The target is a bacterial pyrimidine/purine nucleoside phosphorylase: MAFPEKLTSVAIKVAANVYFDGAVVSRSVELPDGAKKTLGFMQRGQYEFNTRQAELMDIVSGSVEVMIPGADGPIRAVGGESFHVPADVEFAITVNEPTDYVCSFLPD

The starting antibody Fv (each chain numbered sequentially; H: marks heavy-chain residues, L: light-chain residues, and target residues have no prefix): VH: EVKLVESGGDLVKPGGSLKLSCAASGFIVSKNKMSWVRQTPDKRLEWVATITRDGGETYYPDSVKGRFTISRDNAKNTLYLQIDSLKSEDTAIYFCARLSLLSDRDYWGQGTSVTVSS VL: DIVMTQSPATLSVTPGDRVSLSCRASQTIEKWVHWYQQKSHESPRLLIKFATKLISGIPSRFSGSGSGSDFTLSINSVEPEDVGVYYCQNVYKLSRTFGGGTKLEIK

The two are predicted to dock like this:
């Protein structure tokens, strides 16, 4: 299991993060140790994102194909799989079906 | 129908400043990564600025970093380029463009002419 | 900045020729390069994405190859309509620099 079924004792930012006219929506959470994550949902589509920090993307359910600088070709991920995105890049993601994910922001 | 119209190009002296505008219709500027690309008199294409859709981040090549500032006004569906401390090598036709990693279709404006001369 | 160097500066050919246009990056950019064609008095037209991916509607005589820092645009049988300037563009990470262009002309 790439992530826990439940997060407990977390602070949840009430306002959602809304991207791409509602096609991508997430909520920010902060764990007791100060770690920050977002719990997100992506509709089928194609999106481009930028990173400031490195990210771990855990796919809860769904299917994606990702093009990331430094990777050897496209990365495919389905529920239960994960991938890393380096800091300070633009990457492209194709969402093949409605996809749930957890994004963890990694320290340098 | 997608249309990008640049304006604000002029003849200026070295050290001067201009603010270029790009008015968009047929698509929403704030929902797209947008770029400025210039074409110099010798027909070279030079990327000069990009502004991301999300996060409002901006990127520039070293040749213009610190002198050029890309911005947008969402209420007016308009992209801007502030160009300061102008040099003769900044003489070019400036295009606004929607360039995408994934989309097969780019949008380009007609360009606005900037001439930097004594 | 990543510098993209194109050669030759001008290429004069006869219709039917097979031609290759070179683009070299100043560092590895993997396959993160696009190719454009600009005909006289027109906007640049996207031909190839990610070194090798031919854009829908572009004639199959165009192809791209290369990885790392050396890239090639090939036209396997040049047609008169192919005259114009060809640019490679680095799209690695956050940099979007263009090469200096190769002018293709018919003898």
């Amino acid at each position: 299991m790439a992530f826990p079924e439940k997060l407990t004792s977390v602070a949840i930012k009430v306002a959602a993060n809304v991207y791409f006219d509602g096609a991508v929506v997430s909520r920010s959470v902060e764990l007791p140790d100060g770690a920050k994550k977002t719990l997100g949902f992506m509709q089928r589509g194609q999106y481009e994102f930028n990173t400031r920090q490195a990210e771990l993307m855990d796919i809860v359910s769904g299917s994606v194909e990702v093009m990331i600088p430094g990777a050897d070709g496209p990365i495919r991920a389905v529920g239960g799989e994960s991938f890393h995105v380096p800091a300070d890049v633009e990457f492209a993601i194709t969402v093949n079906e409605p996809t749930d994910y957890v994004c963890s922001f990694l320290p340098d | 129908e997608v249309k990008l119209v640049e304006s604000g190009g002029d003849l200026v002296k070295p050290g001067g400043s201009l603010k270029l505008s790009c008015a968009a219709s047929g698509f929403i500027v704030s929902k797209n990564k947008m770029s400025w690309v210039r074409q110099t008199p010798d027909k070279r294409l030079e990327w000069v600025a990009t502004i991301t859709r999300d996060g409002g981040e901006t990127y520039y090549p070293d040749s213009v970093k610190g002198r050029f500032t890309i911005s947008r006004d969402n209420a007016k569906n308009t992209l801007y380029l502030q160009i300061d401390s102008l040099k003769s090598e900044d003489t070019a036709i400036y295009f606004c463009a929607r360039l995408s990693l994934l989309s097969d279709r780019d949008y380009w404006g007609q360009g606005t002419s900037v001439t930097v001369s004594s | 900045d990543i510098v993209m160097t194109q050669s030759p500066a001008t290429l004069s050919v006869t219709p039917g020729d097979r031609v290759s246009l070179s683009c070299r990056a100043s560092q590895t950019i993997e396959k993160w390069v696009h190719w454009y064609q600009q005909k006289s008095h027109e906007s640049p037209r996207l031909l190839i994405k990610f070194a090798t991916k031919l854009i829908s509607g572009i004639p199959s005589r165009f192809s791209g190859s290369g990885s790392g820092s050396d890239f090639t645009l090939s036209i396997n049988s040049v047609e008169p309509e192919d005259v114009g300037v060809y640019y490679c563009q680095n799209v690695y990470k956050l940099s979007r620099t263009f090469g200096g262009g190769t002018k293709l002309e018919i003898k």

All structures and binding effects here are computed, and only experiments could confirm them.

Q: Can you tell me whether H:Arg53→Tyr improves or worsens predicted binding?

A: It improves it. In CDR-H2, arginine touches only the target's Phe20. Tyrosine keeps that contact, reaches Tyr19 and hydrogen-bonds to the Phe20 backbone. A ring plausibly suits this aromatic patch in the present setting, even though H:Lys31 loses its salt bridge to Asp21. This variant becomes the reference, the design that subsequent rounds build on and must beat.

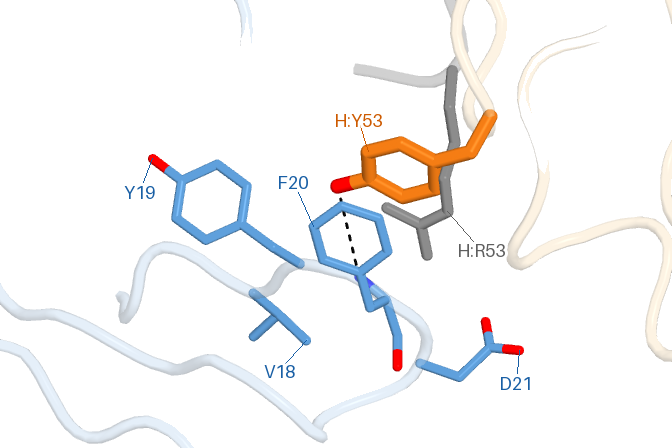
H:Arg53→Tyr beside Tyr19, Phe20 and Asp21, with the old side chain gray, the new one orange and target residues blue. These views use one predicted model apiece and draw its polar contacts as dashes; a bond that most other predictions lack is treated as absent in the text.

Q: Would the L:Tyr92→Phe variant be a stronger or a weaker candidate?

A: Neither; it is predicted to be about equivalent. Both rings rest against Pro69 from CDR-L3, so the hydroxyl seems to matter little here. The reference stays.

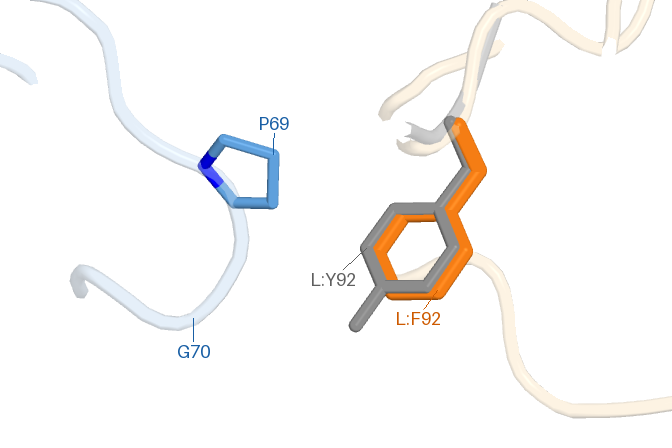
L:Tyr92→Phe near Pro69 and Gly70.

Q: I only have budget for variants that improve binding. Does H:Leu101→Ile with L:Glu30→Ile qualify?

A: It doesn't; predicted binding goes down. In CDR-H3, H:Ile101 keeps the backbone hydrogen bond to Glu48 but trades packing against that residue for Phe91. In CDR-L1, L:Ile30 still touches Gly70, but its hydrocarbon side chain cannot make glutamate's hydrogen bond to the backbone there. Either loss could be responsible, and neither replacement is kept.

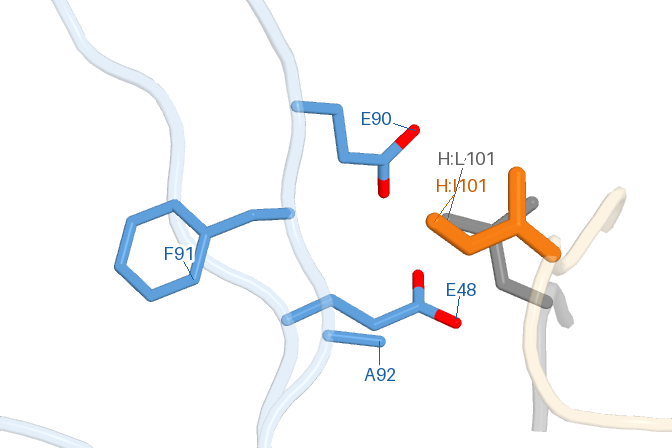
H:Leu101→Ile among Glu48, Glu90, Phe91 and Ala92.

Q: What is the expected binding outcome of H:Gly55→Leu?

A: Probably unchanged binding. Neither residue makes a lasting target contact from this CDR-H2 position. Nearby, H:Asp54 gains contact with Tyr19, while H:Ser30 loses a hydrogen bond to Asp21. The reference keeps glycine.

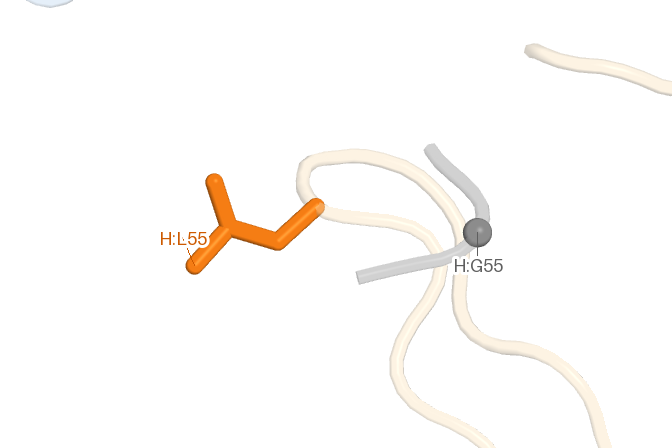
H:Gly55→Leu with the old binder laid onto the new pose, and no target residue close enough to be drawn.

Q: If L:Tyr92→Val were made, would binding suffer?

A: Yes, it is predicted to suffer. Valine still touches Pro69, but a small branched side chain probably covers proline less well than a flat ring does. H:Tyr59 also loses its hydrogen bond to Asn50. Valine is dropped.

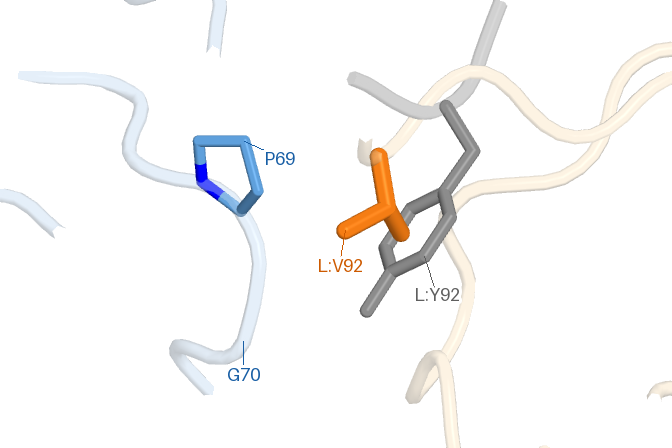
L:Tyr92→Val next to Pro69 and Gly70.

Q: Does the variant with H:Gly55→Leu, H:Glu57→Asp and L:Tyr92→Phe bind more tightly than the reference?

A: Yes, more tightly in the model. H:Leu55 now lies against Asn17 and Tyr19, and L:Phe92 covers Gly70 as well as Pro69. The shorter H:Asp57 gives up the salt bridge to Arg52, hardly reaching it. Meanwhile H:Lys31 regains Asp21, and H:Asp54 hydrogen-bonds to the Phe20 backbone. Leucine and phenylalanine were each neutral alone, so the gain presumably comes from the aspartate or from the combination. All three replacements enter the reference.

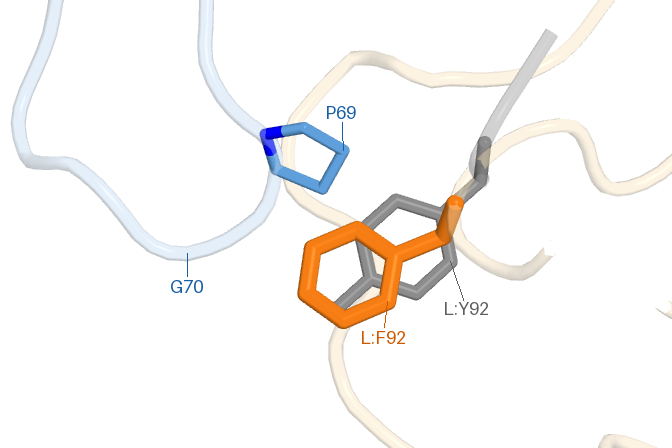
L:Tyr92→Phe alongside Pro69 and Gly70.

Q: Can you tell me whether H:Tyr53→Lys, H:Asp54→Pro and H:Leu102→Asp together improve or worsen binding?

A: They are predicted to worsen it. H:Lys53 still meets Phe20, but H:Pro54 loses the hydrogen bond to its backbone. In CDR-H3, H:Asp102 retains only a backbone bond to Glu48, surrendering leucine's packing with Gln46, Tyr47, Glu48 and Ala92. Putting a carboxylate beside Glu48 is a plausible cost, though this round does not isolate it. The reference stands.

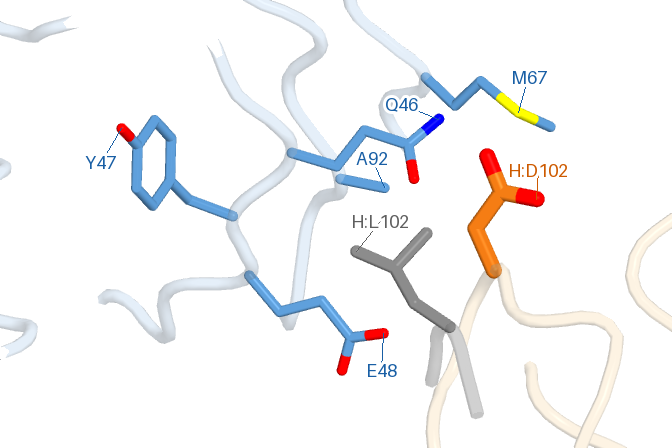
H:Leu102→Asp with Gln46, Tyr47, Glu48 and Ala92.

Q: Would H:Leu55→Phe with L:Phe92→Tyr make a stronger or a weaker candidate?

A: Weaker, the prediction suggests. H:Phe55 keeps Tyr19 but loses Asn17, and L:Tyr92 keeps Pro69 but loses Gly70. H:Thr58 and H:Tyr59 also let go of Arg52. The bulkier side chains may seat the loops less snugly, and both are discarded.

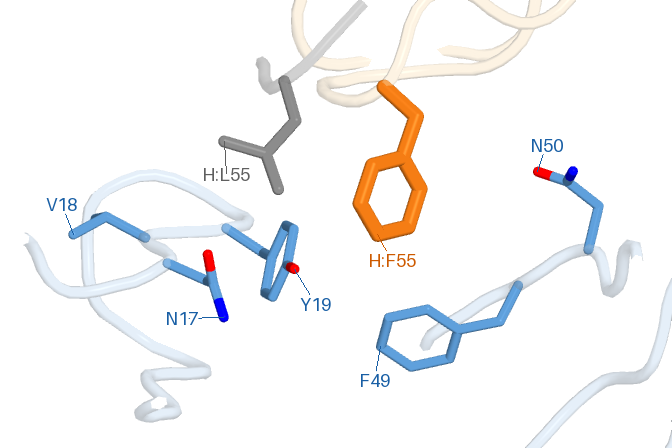
H:Leu55→Phe near Asn17, Tyr19 and Asn50.

Q: On a budget for improved binders only, does the combination of H:Leu55→Gly, L:Glu30→Pro and L:Phe92→Tyr qualify?

A: It doesn't; predicted binding falls sharply. H:Gly55 has no side chain to offer Asn17 and Tyr19, and the neighboring H:Asp54 loses its hold on Tyr19 and Phe20. L:Pro30 touches Gly70 without hydrogen-bonding to it, while L:Tyr92 meets only Pro69. Loosening two separate patches at once may explain the size of the drop. Nothing carries forward.

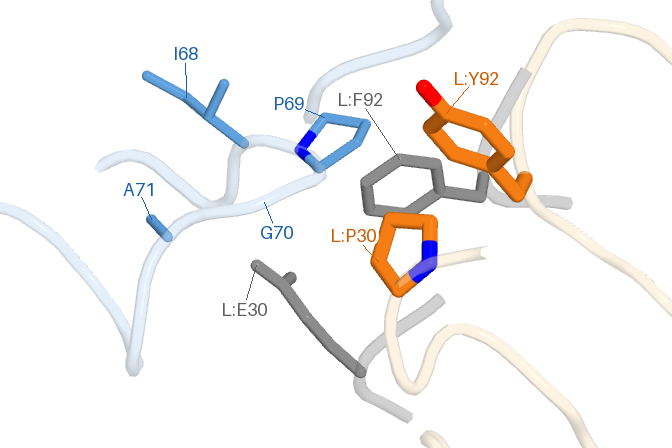
L:Glu30→Pro and L:Phe92→Tyr around Ile68, Pro69, Gly70 and Ala71.

Q: What is the expected binding outcome of H:Ser100→Tyr, L:Phe50→Pro and L:Phe92→Asn?

A: Probably much diminished binding. In CDR-H3, H:Tyr100 leans on Glu48 where serine hydrogen-bonded to it. In CDR-L2, L:Pro50 abandons Met67, and the small, polar L:Asn92 only grazes Pro69 and Gly70. Removing two rings from this largely nonpolar stretch is a likely contributor. The reference is unchanged.

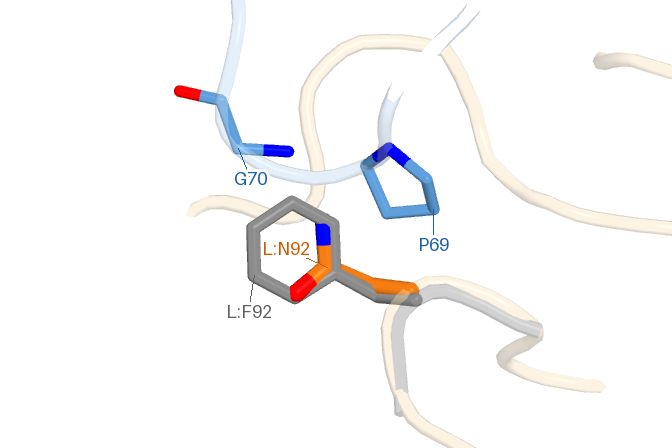
L:Phe92→Asn beside Pro69 and Gly70.

Q: If H:Thr52→Tyr and H:Leu101→Val were made, would binding suffer?

A: Yes, severely, according to the model. In CDR-H2, threonine only brushes Asn50, whereas H:Tyr52 presses against Asn50 and Glu90 and hydrogen-bonds to the latter. The shorter H:Val101 keeps Glu90 and its backbone bond to Glu48 but no longer packs with Glu48 or Phe91. H:Leu102 also loses its backbone bond to Glu48. Tyrosine's new contacts may come at the price of crowding, or valine may fit poorly. Neither is kept.

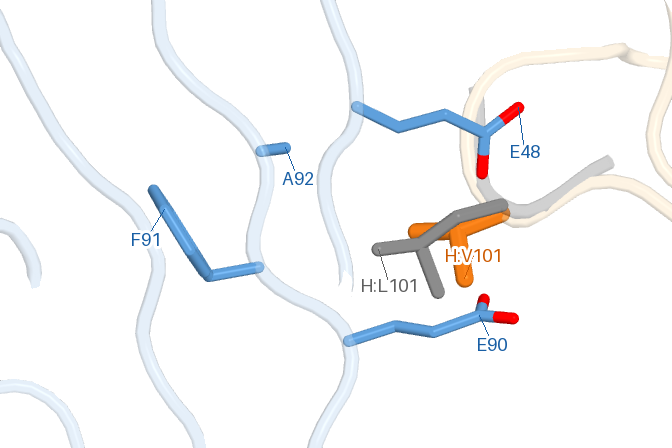
H:Leu101→Val with Glu48, Glu90, Phe91 and Ala92.

Q: Does the variant with H:Asp57→Thr, H:Leu102→Ile and L:Leu94→Glu bind more tightly than the reference?

A: No, it is predicted to bind far less tightly. H:Thr57 gains a hydrogen bond to Arg52, while H:Ile102 loses hold of Glu48. In CDR-L3, L:Leu94 nestles among Asn50, Asp88, Val89 and Glu90, with a backbone bond to Asp88; glutamate retains none of this. Repulsion from the target's Asp88 and Glu90 is a reasonable suspect. The reference remains.

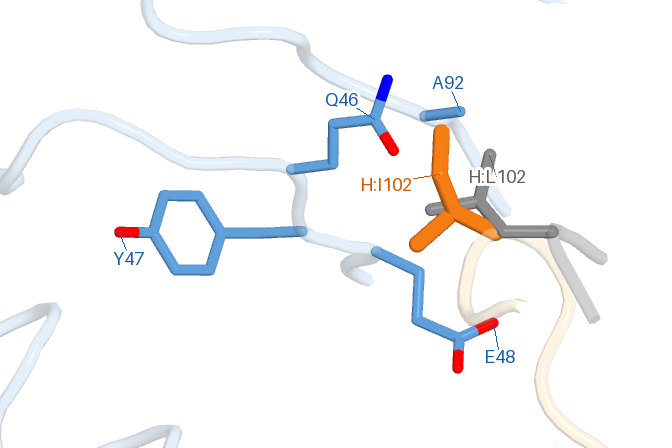
H:Leu102→Ile among Gln46, Tyr47, Glu48 and Ala92.

Q: Can you tell me whether H:Leu55→Asp, H:Leu102→Ile and L:Phe92→Trp improve or worsen binding?

A: Neither; the prediction looks neutral. H:Asp55 loses Asn17 and Tyr19, and L:Trp92 keeps Pro69 but not Gly70. H:Ile102 preserves leucine's packing, though not its backbone bond to Glu48. A restored salt bridge from H:Asp57 to Arg52 may offset these losses. Isoleucine is tolerated here, which shifts suspicion in the previous round toward L:Glu94 or H:Thr57. The reference stays.

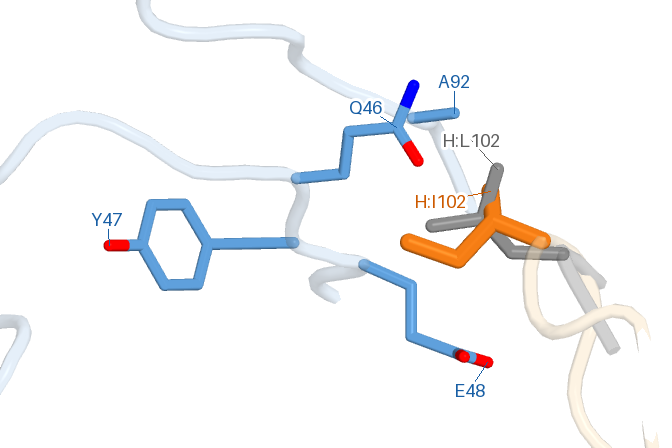
H:Leu102→Ile next to Gln46, Tyr47, Glu48 and Ala92.

Q: Would H:Asp54→Phe, H:Leu55→Pro and L:Arg96→Lys make a stronger or a weaker candidate?

A: Neither; the computed result is about equivalent. H:Phe54 lies against Val18 and Tyr19, giving up the hydrogen bond to Phe20 but also removing a negative charge near Asp21. H:Pro55 keeps Tyr19 and loses Asn17. In CDR-L3, L:Lys96 preserves the salt bridge to Glu90, suggesting that either positive side chain can serve. The trades appear to balance, and none is adopted.

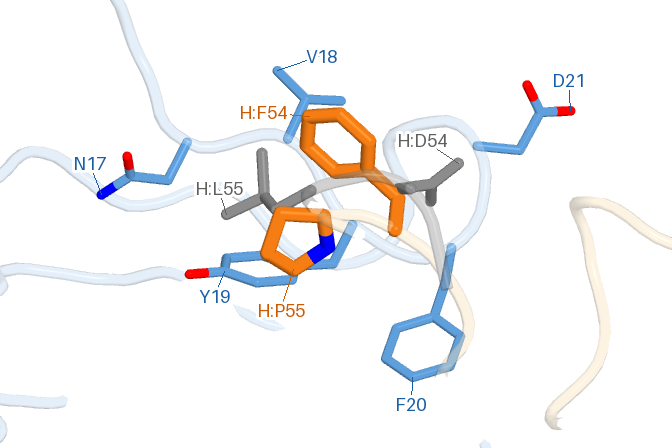
H:Asp54→Phe and H:Leu55→Pro along Asn17, Val18, Tyr19, Phe20 and Asp21.

Q: I can only pay for variants that improve binding. Does H:Tyr59→Ser with H:Ser100→Arg qualify?

A: It doesn't; modelled binding declines. In CDR-H2, H:Tyr59 spans Asn50 and Arg52, and serine is too short to do so. H:Arg100 might seem a natural partner for Glu48, yet it scarcely reaches it, and serine's hydrogen bond is lost. Either replacement could account for the decline, and both are dropped.

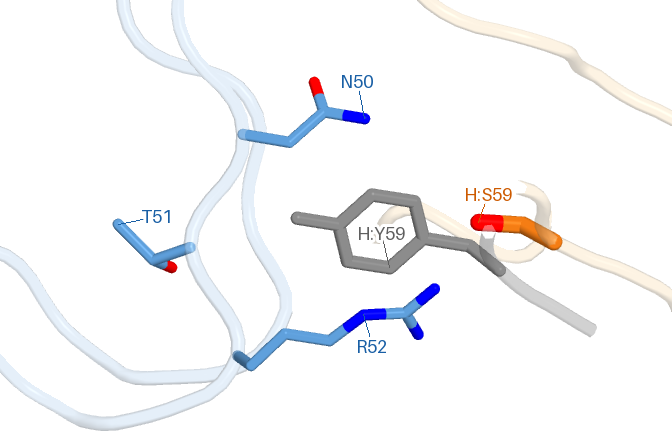
H:Tyr59→Ser near Asn50, Thr51 and Arg52.

Q: What is the expected binding outcome of H:Tyr53→Arg with L:Glu30→Gln?

A: Probably improved binding. L:Gln30 hydrogen-bonds to the backbone of both Gly70 and Ala71, whereas glutamate bonds only to Gly70. An amide can donate as well as accept hydrogen bonds, which may suit this loop. H:Arg53 undoes the first round's replacement, but tyrosine by now touches only Phe20, as arginine does, so its earlier advantage may have lapsed. Neither change is tested alone in this setting. Both enter the reference, although H:Leu101 loses its backbone bond to Glu48.

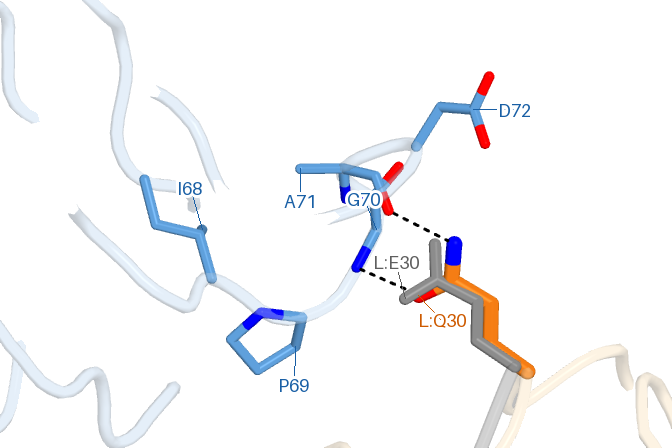
L:Glu30→Gln beside Pro69, Gly70, Ala71 and Asp72.

Q: If L:Gln30→Glu, L:Phe92→Tyr and L:Lys93→Arg were made, would binding suffer?

A: Yes, predicted binding would suffer greatly. L:Glu30 loses the bond to Ala71, and L:Tyr92 loses Gly70. In CDR-L3, L:Arg93 keeps lysine's hydrogen bond to the Ala87 backbone and adds contact with Pro69 and Val89. On the heavy chain, H:Asp54, H:Thr58 and H:Tyr59 all shed contacts, though others form. The contacts do not fully explain so large a drop. The reference holds.

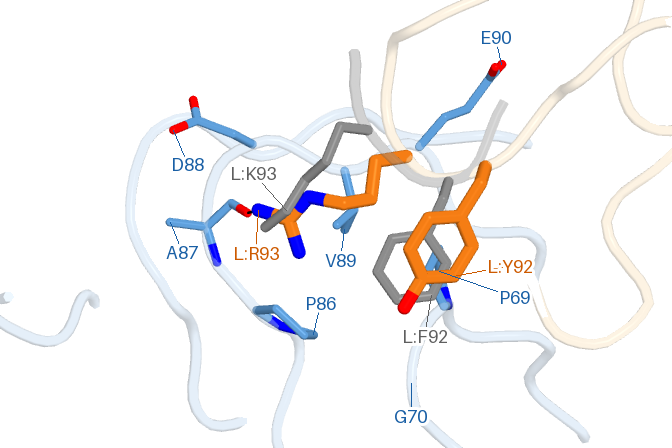
L:Lys93→Arg and L:Phe92→Tyr with Pro69, Gly70, Ala87 and Val89.

The best design overall carries H:Gly55→Leu, H:Glu57→Asp, L:Glu30→Gln and L:Tyr92→Phe, with H:Arg53 back as it began. Its interface is confidently modelled, and it is predicted to bind far better than the starting antibody.

Its sequence is: VH: EVKLVESGGDLVKPGGSLKLSCAASGFIVSKNKMSWVRQTPDKRLEWVATITRDLGDTYYPDSVKGRFTISRDNAKNTLYLQIDSLKSEDTAIYFCARLSLLSDRDYWGQGTSVTVSS VL: DIVMTQSPATLSVTPGDRVSLSCRASQTIQKWVHWYQQKSHESPRLLIKFATKLISGIPSRFSGSGSGSDFTLSINSVEPEDVGVYYCQNVFKLSRTFGGGTKLEIK

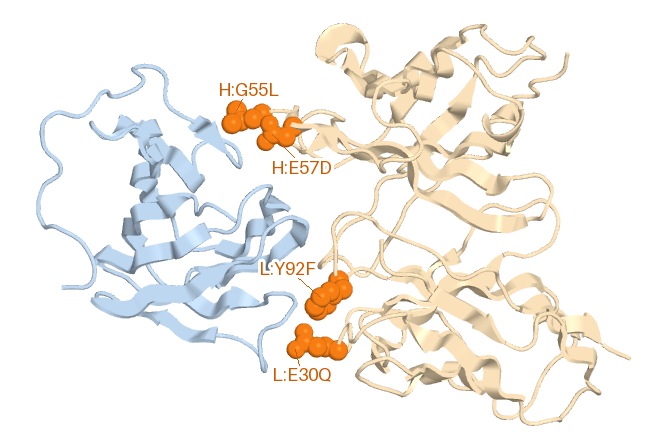
The whole final complex, with the target pale blue, the binder pale orange and side chains that differ from the start as orange spheres.

Since most rounds combine replacements, the preferences at individual positions are largely inferred. Along the target's stretch from Met67 to Ala71, the predictions favor rings at L:Trp32, L:Phe50 and L:Phe92, with the amide of L:Gln30 bonding to the loop backbone. On the strands carrying Glu48 and Asp88 through Ala92, they favor leucines at H:101, H:102 and L:94, plus a small hydrogen-bonding residue at H:100. The target's acids are met by positive side chains: H:Lys33 and L:Arg96 at Glu90, and H:Lys31 at Asp21. H:Tyr59 supplies a ring across Asn50 and Arg52, where a salt bridge from H:57 appears dispensable. The patch around Tyr19 and Phe20 is more permissive, with H:53, H:54 and H:55 accepting different residues depending on their neighbors.

The predictions disfavor variants that put acids at H:102 or L:94, shrink the rings at L:50, L:92 or H:59, use β-branched residues at H:101, add bulk at H:52 or H:100, or remove hydrogen bonding at L:30.